The target is a disease resistance R13L4/SHOC-2-like leucine-rich repeat (LRR) domain-containing protein from Rotaria, and the sequence used may be a single domain of it.

Target sequence: MFNSNLNWDGIPTKIKRAIETSLEHLDEHKFILNDTNIEFIDDYCWDLITCHLKQLLYMNMAHNKLKNLPSHISNLIHLKTLNLTNNHLEKLPPAIISLSHLRILKLGHNHLCSLPRSFGSLKSLEILDLTGNDLHEDSLTNDFFQLSNIYWM

The site lies near the target's C-terminus. It combines helical residues (E137, N142, F144 and F145) with loop residues (L130 to H136, L140, T141, L147, W152 and M153). The binder is a nanobody of 122 residues.

Starting binder sequence: QVQLQESGGGLVQAGGSLRLSCAKSGRGYIIFTMGWFRQAPGKEREFVAAITWSSGNTNYADSVKGRFTILRDKGMNTAYLQMNSLEPEDTAVYYCAAILKNPATRSVGIFWGQGTQVTVSS

The predicted pose of the binder on its target:
């Protein structure tokens, strides 16, 4: 039975509030947790997000201190927009390529030095922001050219 | 915006050769990779060859290995595709492509040329 009073024991208040807001406005398909200085989201919080908010279209976690994005992200199969601008990401999980509906991926101002293999398989991408990262010529594979619908400013 | 200027296409008899060139213009961009893709009528665009700019490492589609050679002139910001032993199946529009970095913003992007027709008659 779906329980509107999810077990919140040990959940940071900022994360609890973001999940509650998403559940209260479930028809908007949004999860917003930007500008909260969060350094870490544990597996239980990720399980809550990815299992109970599976219909998300929009996820904004910009302006935090996140160092990684776990493979749980692949459970958000409908996701169209993922904003991770201004975090401390050093790599992306290979699972990110499963987000076949992703249109907007904002990764500006992180510490990315590579992208996952087969990153070019994200064929729905229209906007990809890699500004302010540490990419070099060996960070990308030739499948990157498959991102043919990208608008490059 | 950066431009990739292609040249060297045309009509050639089977067994002949052509050399395509692609020059990158525009200030401030660093070339990571340059390469060629081709698209024949009714087919999807396919990879032909690429060269990693500072290392010079090359990659080729299986269909062109041994017949095509990609080269670079770093001083001229130009890549060349030497196409030998051309066959009618090589007929396509050839697009130069590049992965470029803007060092000021550290952004990375893909830039495409306008395409040049290569026609190989039997």
């Amino acid at each position: 039975m779906f329980n509107s009073n999810l077990n919140w024991d040990g959940i940071p208040t900022k994360i609890k509030r973001a999940i509650e807001t998403s559940l209260e406005h479930l028809d908007e398909h949004k999860f917003i947790l930007n500008d909260t200085n969060i350094e870490f989201i544990d597996d239980y919080c990720w399980d809550l997000i990815t299992c109970h908010l599976k219909q998300l279209l929009y996820m904004n976690m910009a302006h935090n201190k996140l160092k990684n994005l776990p493979s749980h992200i692949s459970n958000l199969i409908h996701l169209k927009t993922l904003n991770l601008t201004n975090n401390h990401l050093e790599k992306l999980p290979p699972a990110i390529i499963s987000l076949s509906h992703l249109r907007i991926l904002k990764l500006g101002h992180n510490h990315l030095c590579s992208l996952p293999r087969s990153f070019g398989s994200l064929k729905s991408l229209e906007i990809l922001d890699l500004t302010g990262n540490d990419l070099h010529e060996d960070s990308l594979t030739n499948d990157f050219f498959q991102l043919s619908n990208i608008y490059w400013m | 915006q950066v431009q990739l200027q292609e040249s060297g296409g045309g009509l050639v008899q089977a067994g002949g050769s052509l050399r395509l060139s692609c020059a990158k213009s525009g200030r401030g961009y660093i070339i990571f990779t340059m390469g060629w893709f081709r698209q024949a009528p009714g087919k999807e665009r396919e990879f032909v060859a690429a060269i990693t700019w500072s290392s010079g490492n090359t990659n080729y589609a299986d269909s062109v290995k041994g017949r095509f050679t990609i080269l670079r002139d770093k001083g001229m910001n130009t890549a060349y595709l030497q196409m030998n032993s051309l066959e009618p199946e090589d007929t396509a529009v050839y697009y130069c492509a590049a992965i470029l970095k803007n060092p000021a913003t550290r952004s990375v992007g893909i830039f495409w040329g306008q395409g040049t027709q290569v026609t190989v008659s039997s």

Both chains are numbered sequentially, with no antibody scheme, so every residue cited from 130 upward belongs to the target. All structures and binding outcomes here come from computation, and none has been measured. Each trial makes a substitution in the working design, the best binder so far, and is compared with it.

## Trial 1: F32I

The F32I variant is predicted to bind far more weakly than the working design. In CDR1, the binder's F32 rests against target L135, H136 and E137. Isoleucine keeps E137 and reaches L140 but leaves the other two, while binder T52 and S55 lose their contacts with E137. A side chain that branches close to the backbone may be a poor match for the surface the flat ring covers.

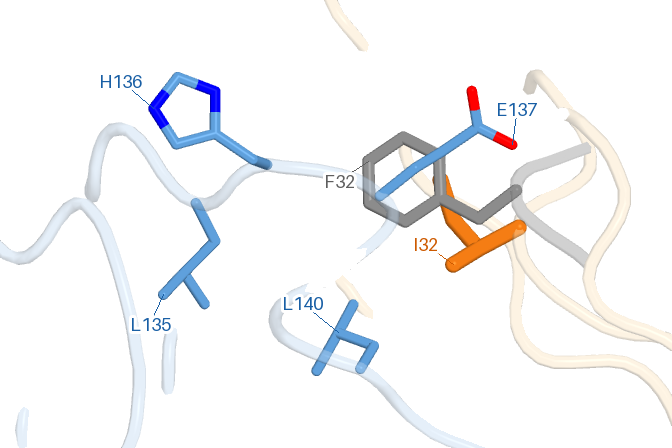
F32I is shown with the old side chain in gray, the new one in orange, and target L135, H136, E137 and L140 in blue. In every panel, a dashed line is a polar contact in that particular model; the text goes by what most predictions agree on, which may be fewer bonds.

## Trial 2: F32L

With F32L in the binder, predicted affinity falls. Leucine holds H136 and E137 but gives up L135, and new hydrogen bonds from binder W53 and S55 to E137 do not make up the difference. The penalty is smaller than with isoleucine, perhaps because leucine branches at the same carbon as phenylalanine.

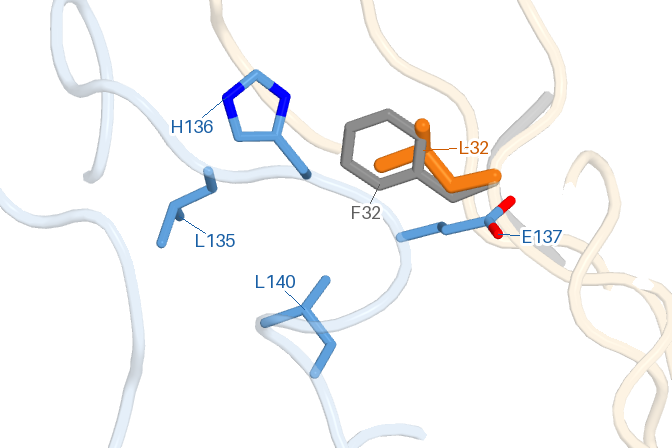
F32L is shown with target L135, H136, E137 and L140.

## Trial 3: I110F

The I110F variant's computed affinity sinks far below that of the working design. In CDR3, I110 nestles among target F144, F145, L147 and W152 and makes a backbone hydrogen bond to W152. Phenylalanine touches F145, S148 and W152, losing F144, L147 and that bond. Several CDR2 contacts with E137 also disappear, suggesting that the ring shifts the whole binder.

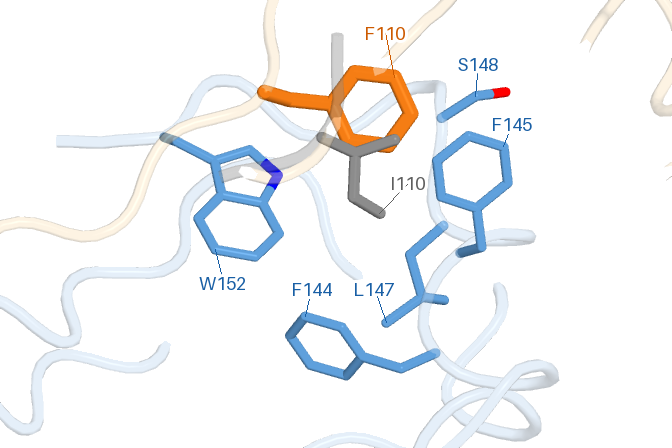
I110F is shown with target F144, F145, L147, S148 and W152.

## Trial 4: S107G

The S107G variant is expected to bind more strongly than the working design. The CDR3 serine lies against target T131, whereas glycine only grazes L130 and T131. The contacts do not explain the gain, though glycine may let the loop adopt a more comfortable backbone shape. S107G is carried forward.

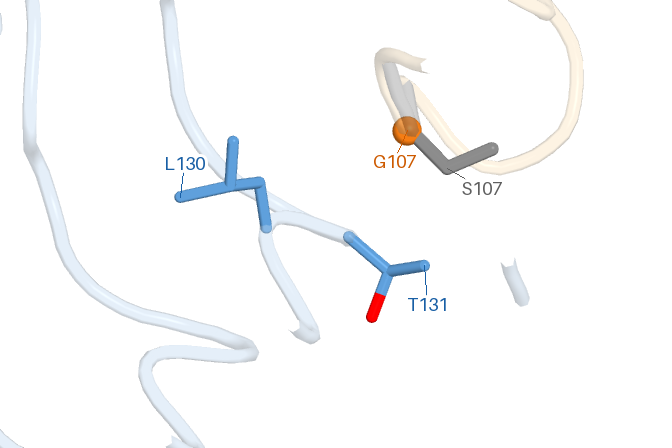
S107G is shown with target L130 and T131.

## Trial 5: G109R

Introducing G109R raises the modelled affinity. Glycine at this CDR3 position scarcely reaches target W152, but arginine lies against it, and neighboring binder V108 gains contact with L140. Arginine's long chain and flat, charged tip suit a tryptophan ring, which plausibly accounts for the improvement. G109R joins the working design.

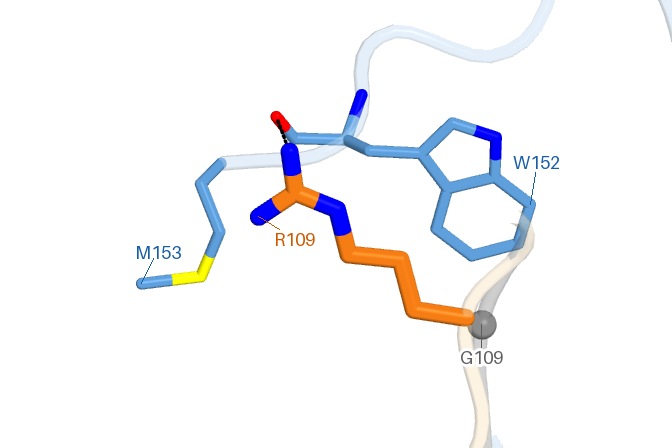
G109R is shown with target W152 and M153.

## Trial 6: T33M

The T33M variant's predicted affinity rises above that of the working design. Threonine at this CDR1 position touches only target F145, while methionine also reaches T141 and N142. Contact with target L140 passes from binder V108 to F32. The longer, flexible, nonpolar chain probably fills space beside F145 that threonine leaves open. T33M is kept alongside S107G and G109R.

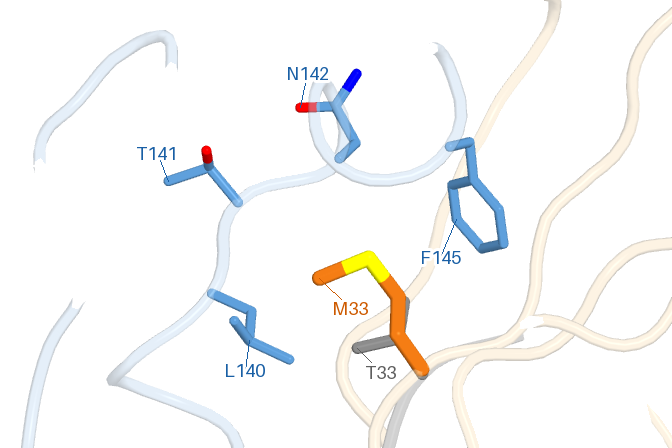
T33M is shown with target L140, T141, N142 and F145.

## Trial 7: I110W

The I110W variant is predicted to bind much more weakly than the working design. I110 now contacts target F144, F145 and W152. Tryptophan keeps the two phenylalanines and extends to L147, I150 and M153, but leaves W152. Binder M33 also loses T141, and S54 loses its backbone hydrogen bond to E137. As with phenylalanine, the extra bulk seems to unsettle the rest of the interface.

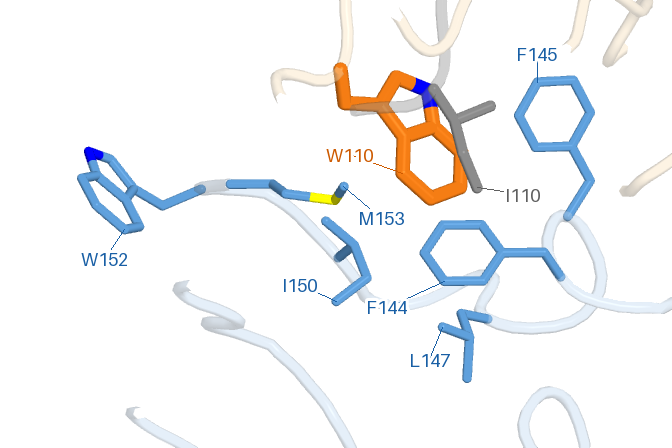
I110W is shown with target F144, F145, L147, I150, W152 and M153.

## Trial 8: T52K

With T52K in place, computed affinity holds. This CDR2 threonine hardly contacts target E137, and lysine forms a salt bridge with D138. Meanwhile, a hydrogen bond to E137 moves from binder S54 to S55. The new charge pair may repay little more than the cost of shedding water and ordering the lysine. The substitution is not retained.

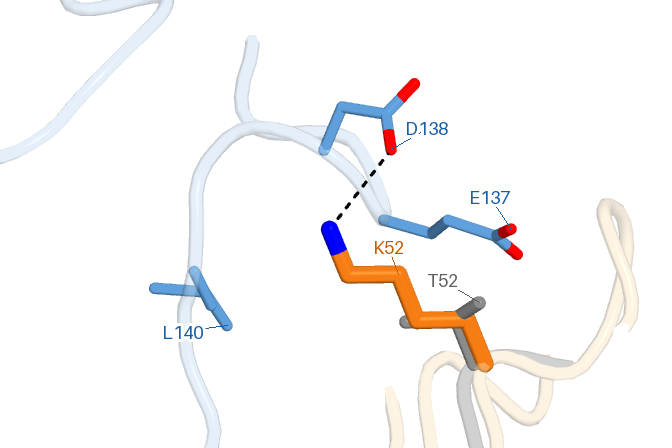
T52K is shown with target E137, D138 and L140.

## Trial 9: I110K

The I110K variant's modelled affinity drops well below that of the working design. Lysine hydrogen-bonds to the backbone of target F145 and L147 and still touches W152, but no longer packs against F144 or F145. Binder M33, I99 and T105 lose contacts too. A charged group is probably a poor exchange for isoleucine in this hydrophobic cluster.

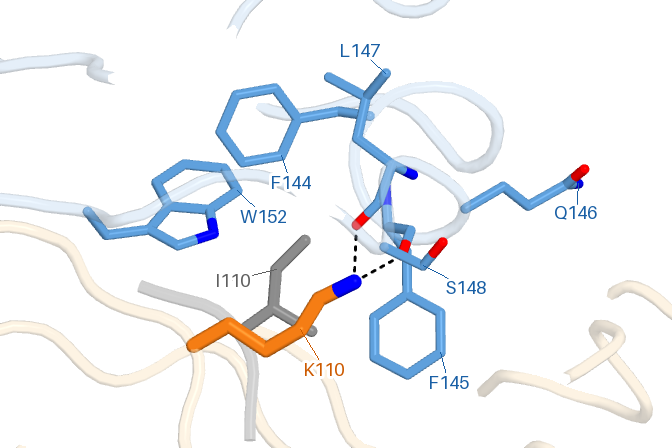
I110K is shown with target F144, F145, Q146, L147, S148 and W152.

## Trial 10: F32K

The F32K variant is expected to bind far more weakly than the working design. F32 now spans target L135, H136, E137 and L140. With lysine, no reliable bound arrangement emerges, so its contacts cannot be described. The position appears to need nonpolar packing, even with acidic E137 nearby.

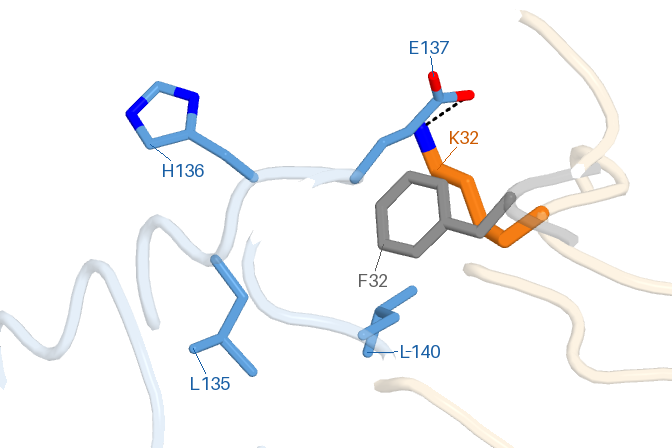
F32K is shown with target L135, H136, E137 and L140.

## Trial 11: F32L

When F32L is put into the current working design, predicted affinity is about unchanged. Leucine again keeps target H136 and E137, giving up L135 and L140. Binder S55 gains a hydrogen bond to E137, and T105 loses T131. The same substitution was unfavorable in trial 2, so the three substitutions adopted since may cushion the loss of the ring, although the contacts do not show how. F32 stays.

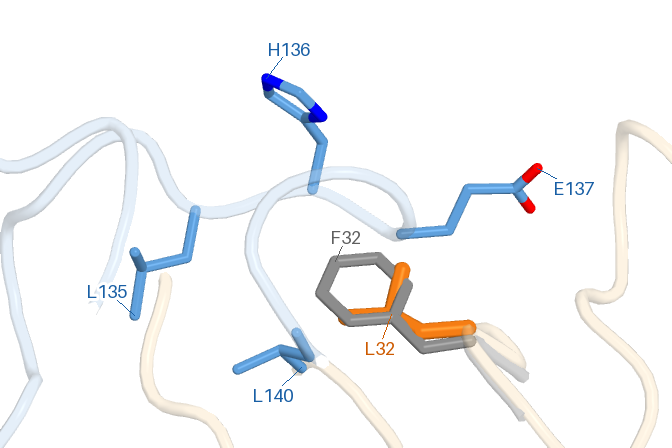
F32L is shown with target L135, H136, E137 and L140.

## Trial 12: I110V

The I110V variant's computed affinity falls below that of the working design. Valine touches the same target residues as isoleucine (F144, F145 and W152), though binder I99 loses L140. One carbon shorter, valine likely fills the cluster less completely. Its penalty is milder than those of the aromatic or charged replacements.

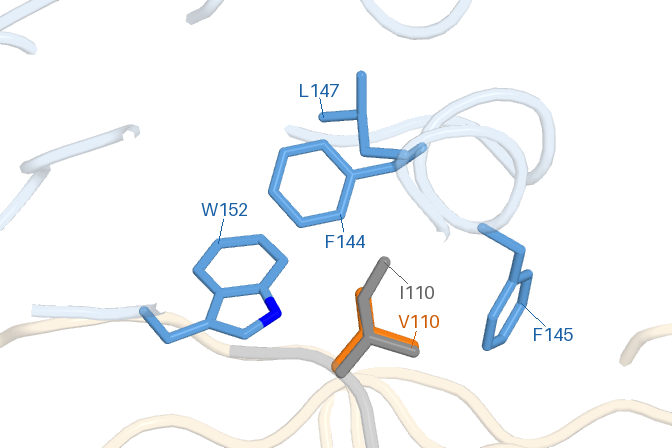
I110V is shown with target F144, F145, L147 and W152.

## Trial 13: A97L

The A97L variant is predicted to bind much more weakly than the working design. At the base of CDR3, alanine and leucine both contact target F145. With leucine, binder F47 and A50 also meet F145, while the M33–T141 and F47–N142 contacts and the S54 backbone bond to E137 are lost. The larger side chain probably crowds F145 and changes how the target sits.

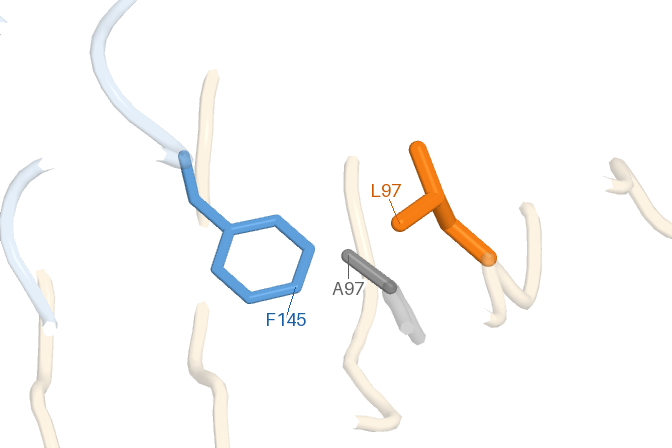
A97L is shown with target F145.

## Trial 14: S55K

Placing S55K in the binder leaves modelled affinity about level. Lysine preserves this CDR2 position's backbone hydrogen bond to target E137 and adds a salt bridge to D138, while binder T52 gains a hydrogen bond to E137. As at position 52, pairing with D138 brings no clear benefit, possibly because water competes for it. The working design keeps serine.

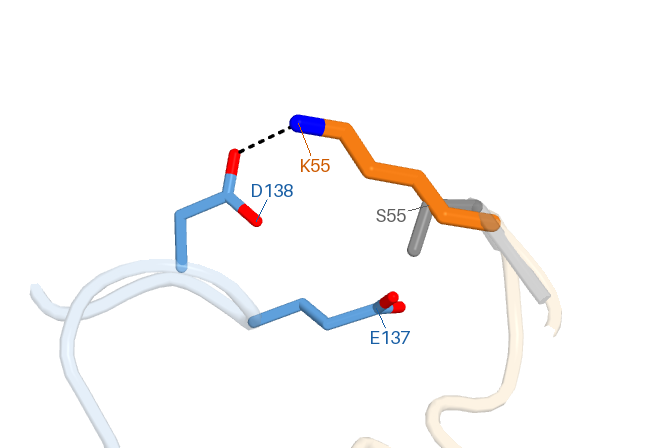
S55K is shown with target E137 and D138.

## Trial 15: S55Q

The S55Q variant's predicted affinity stays on par with that of the working design. Glutamine keeps the backbone bond to target E137 and hydrogen-bonds to D138. Binder W53 gains a backbone bond to E137, and I99 loses L140. Serine, lysine and glutamine perform alike, suggesting that the backbone matters more here than the side chain. S55Q is not adopted.

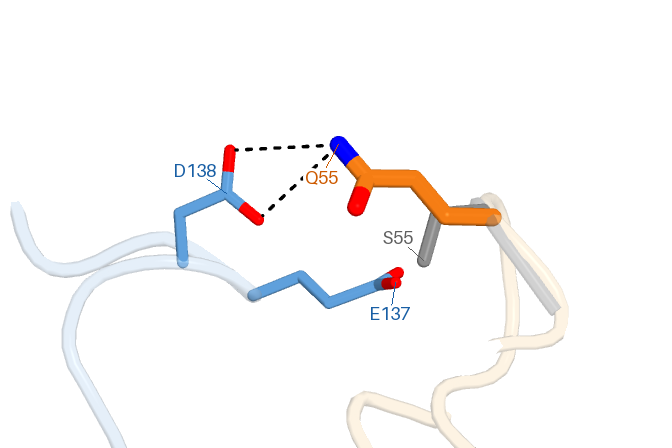
S55Q is shown with target E137 and D138.

## The final design

The best design overall carries T33M/S107G/G109R. It is predicted to bind far more strongly than the starting nanobody, and its interface is modelled with confidence.

Final binder sequence: QVQLQESGGGLVQAGGSLRLSCAKSGRGYIIFMMGWFRQAPGKEREFVAAITWSSGNTNYADSVKGRFTILRDKGMNTAYLQMNSLEPEDTAVYYCAAILKNPATRGVRIFWGQGTQVTVSS

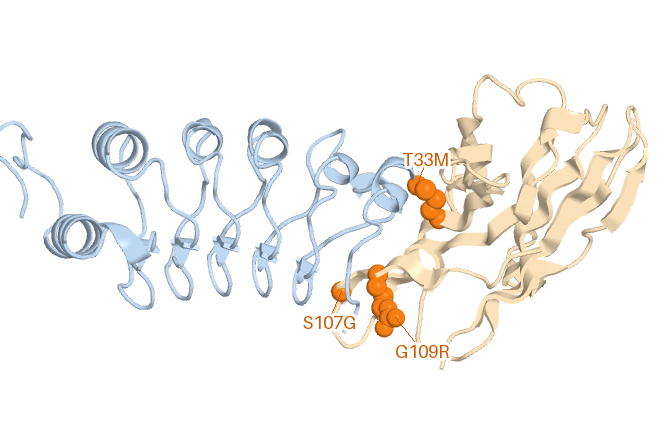
The whole final complex is shown with the target in pale blue, the binder in pale orange and the side chains that differ from the start as orange spheres.

## What the target wants from a binder

The predictions favor closely fitted nonpolar packing around target F144, F145 and W152. Binder position 110 does best with isoleucine, since valine costs predicted affinity and phenylalanine, tryptophan and lysine cost much more. Beside F145, position 97 favors small alanine over leucine, whereas position 33 benefits from methionine's reach. Arginine is preferred to glycine at 109, against W152, and glycine to serine at 107. Position 32 favors phenylalanine across target L135, H136, E137 and L140, with leucine tolerated only in the improved design.

Other modelled contacts persist but were not tested by substitution. Binder F37 and I99 pack against F145, S54 hydrogen-bonds to E137, and K101, T105 and R106 bond to the backbone of the target's G132 to L135 loop, with R106 also pairing with D134.

The predictions argue against aromatic bulk at 110, crowding at 97, isoleucine at 32 and lysine at either 32 or 110. Reaching for D138 from 52 or 55 is tolerated but brings no expected gain. On this target, they favor side chains that fill open space while leaving the surrounding interface in place.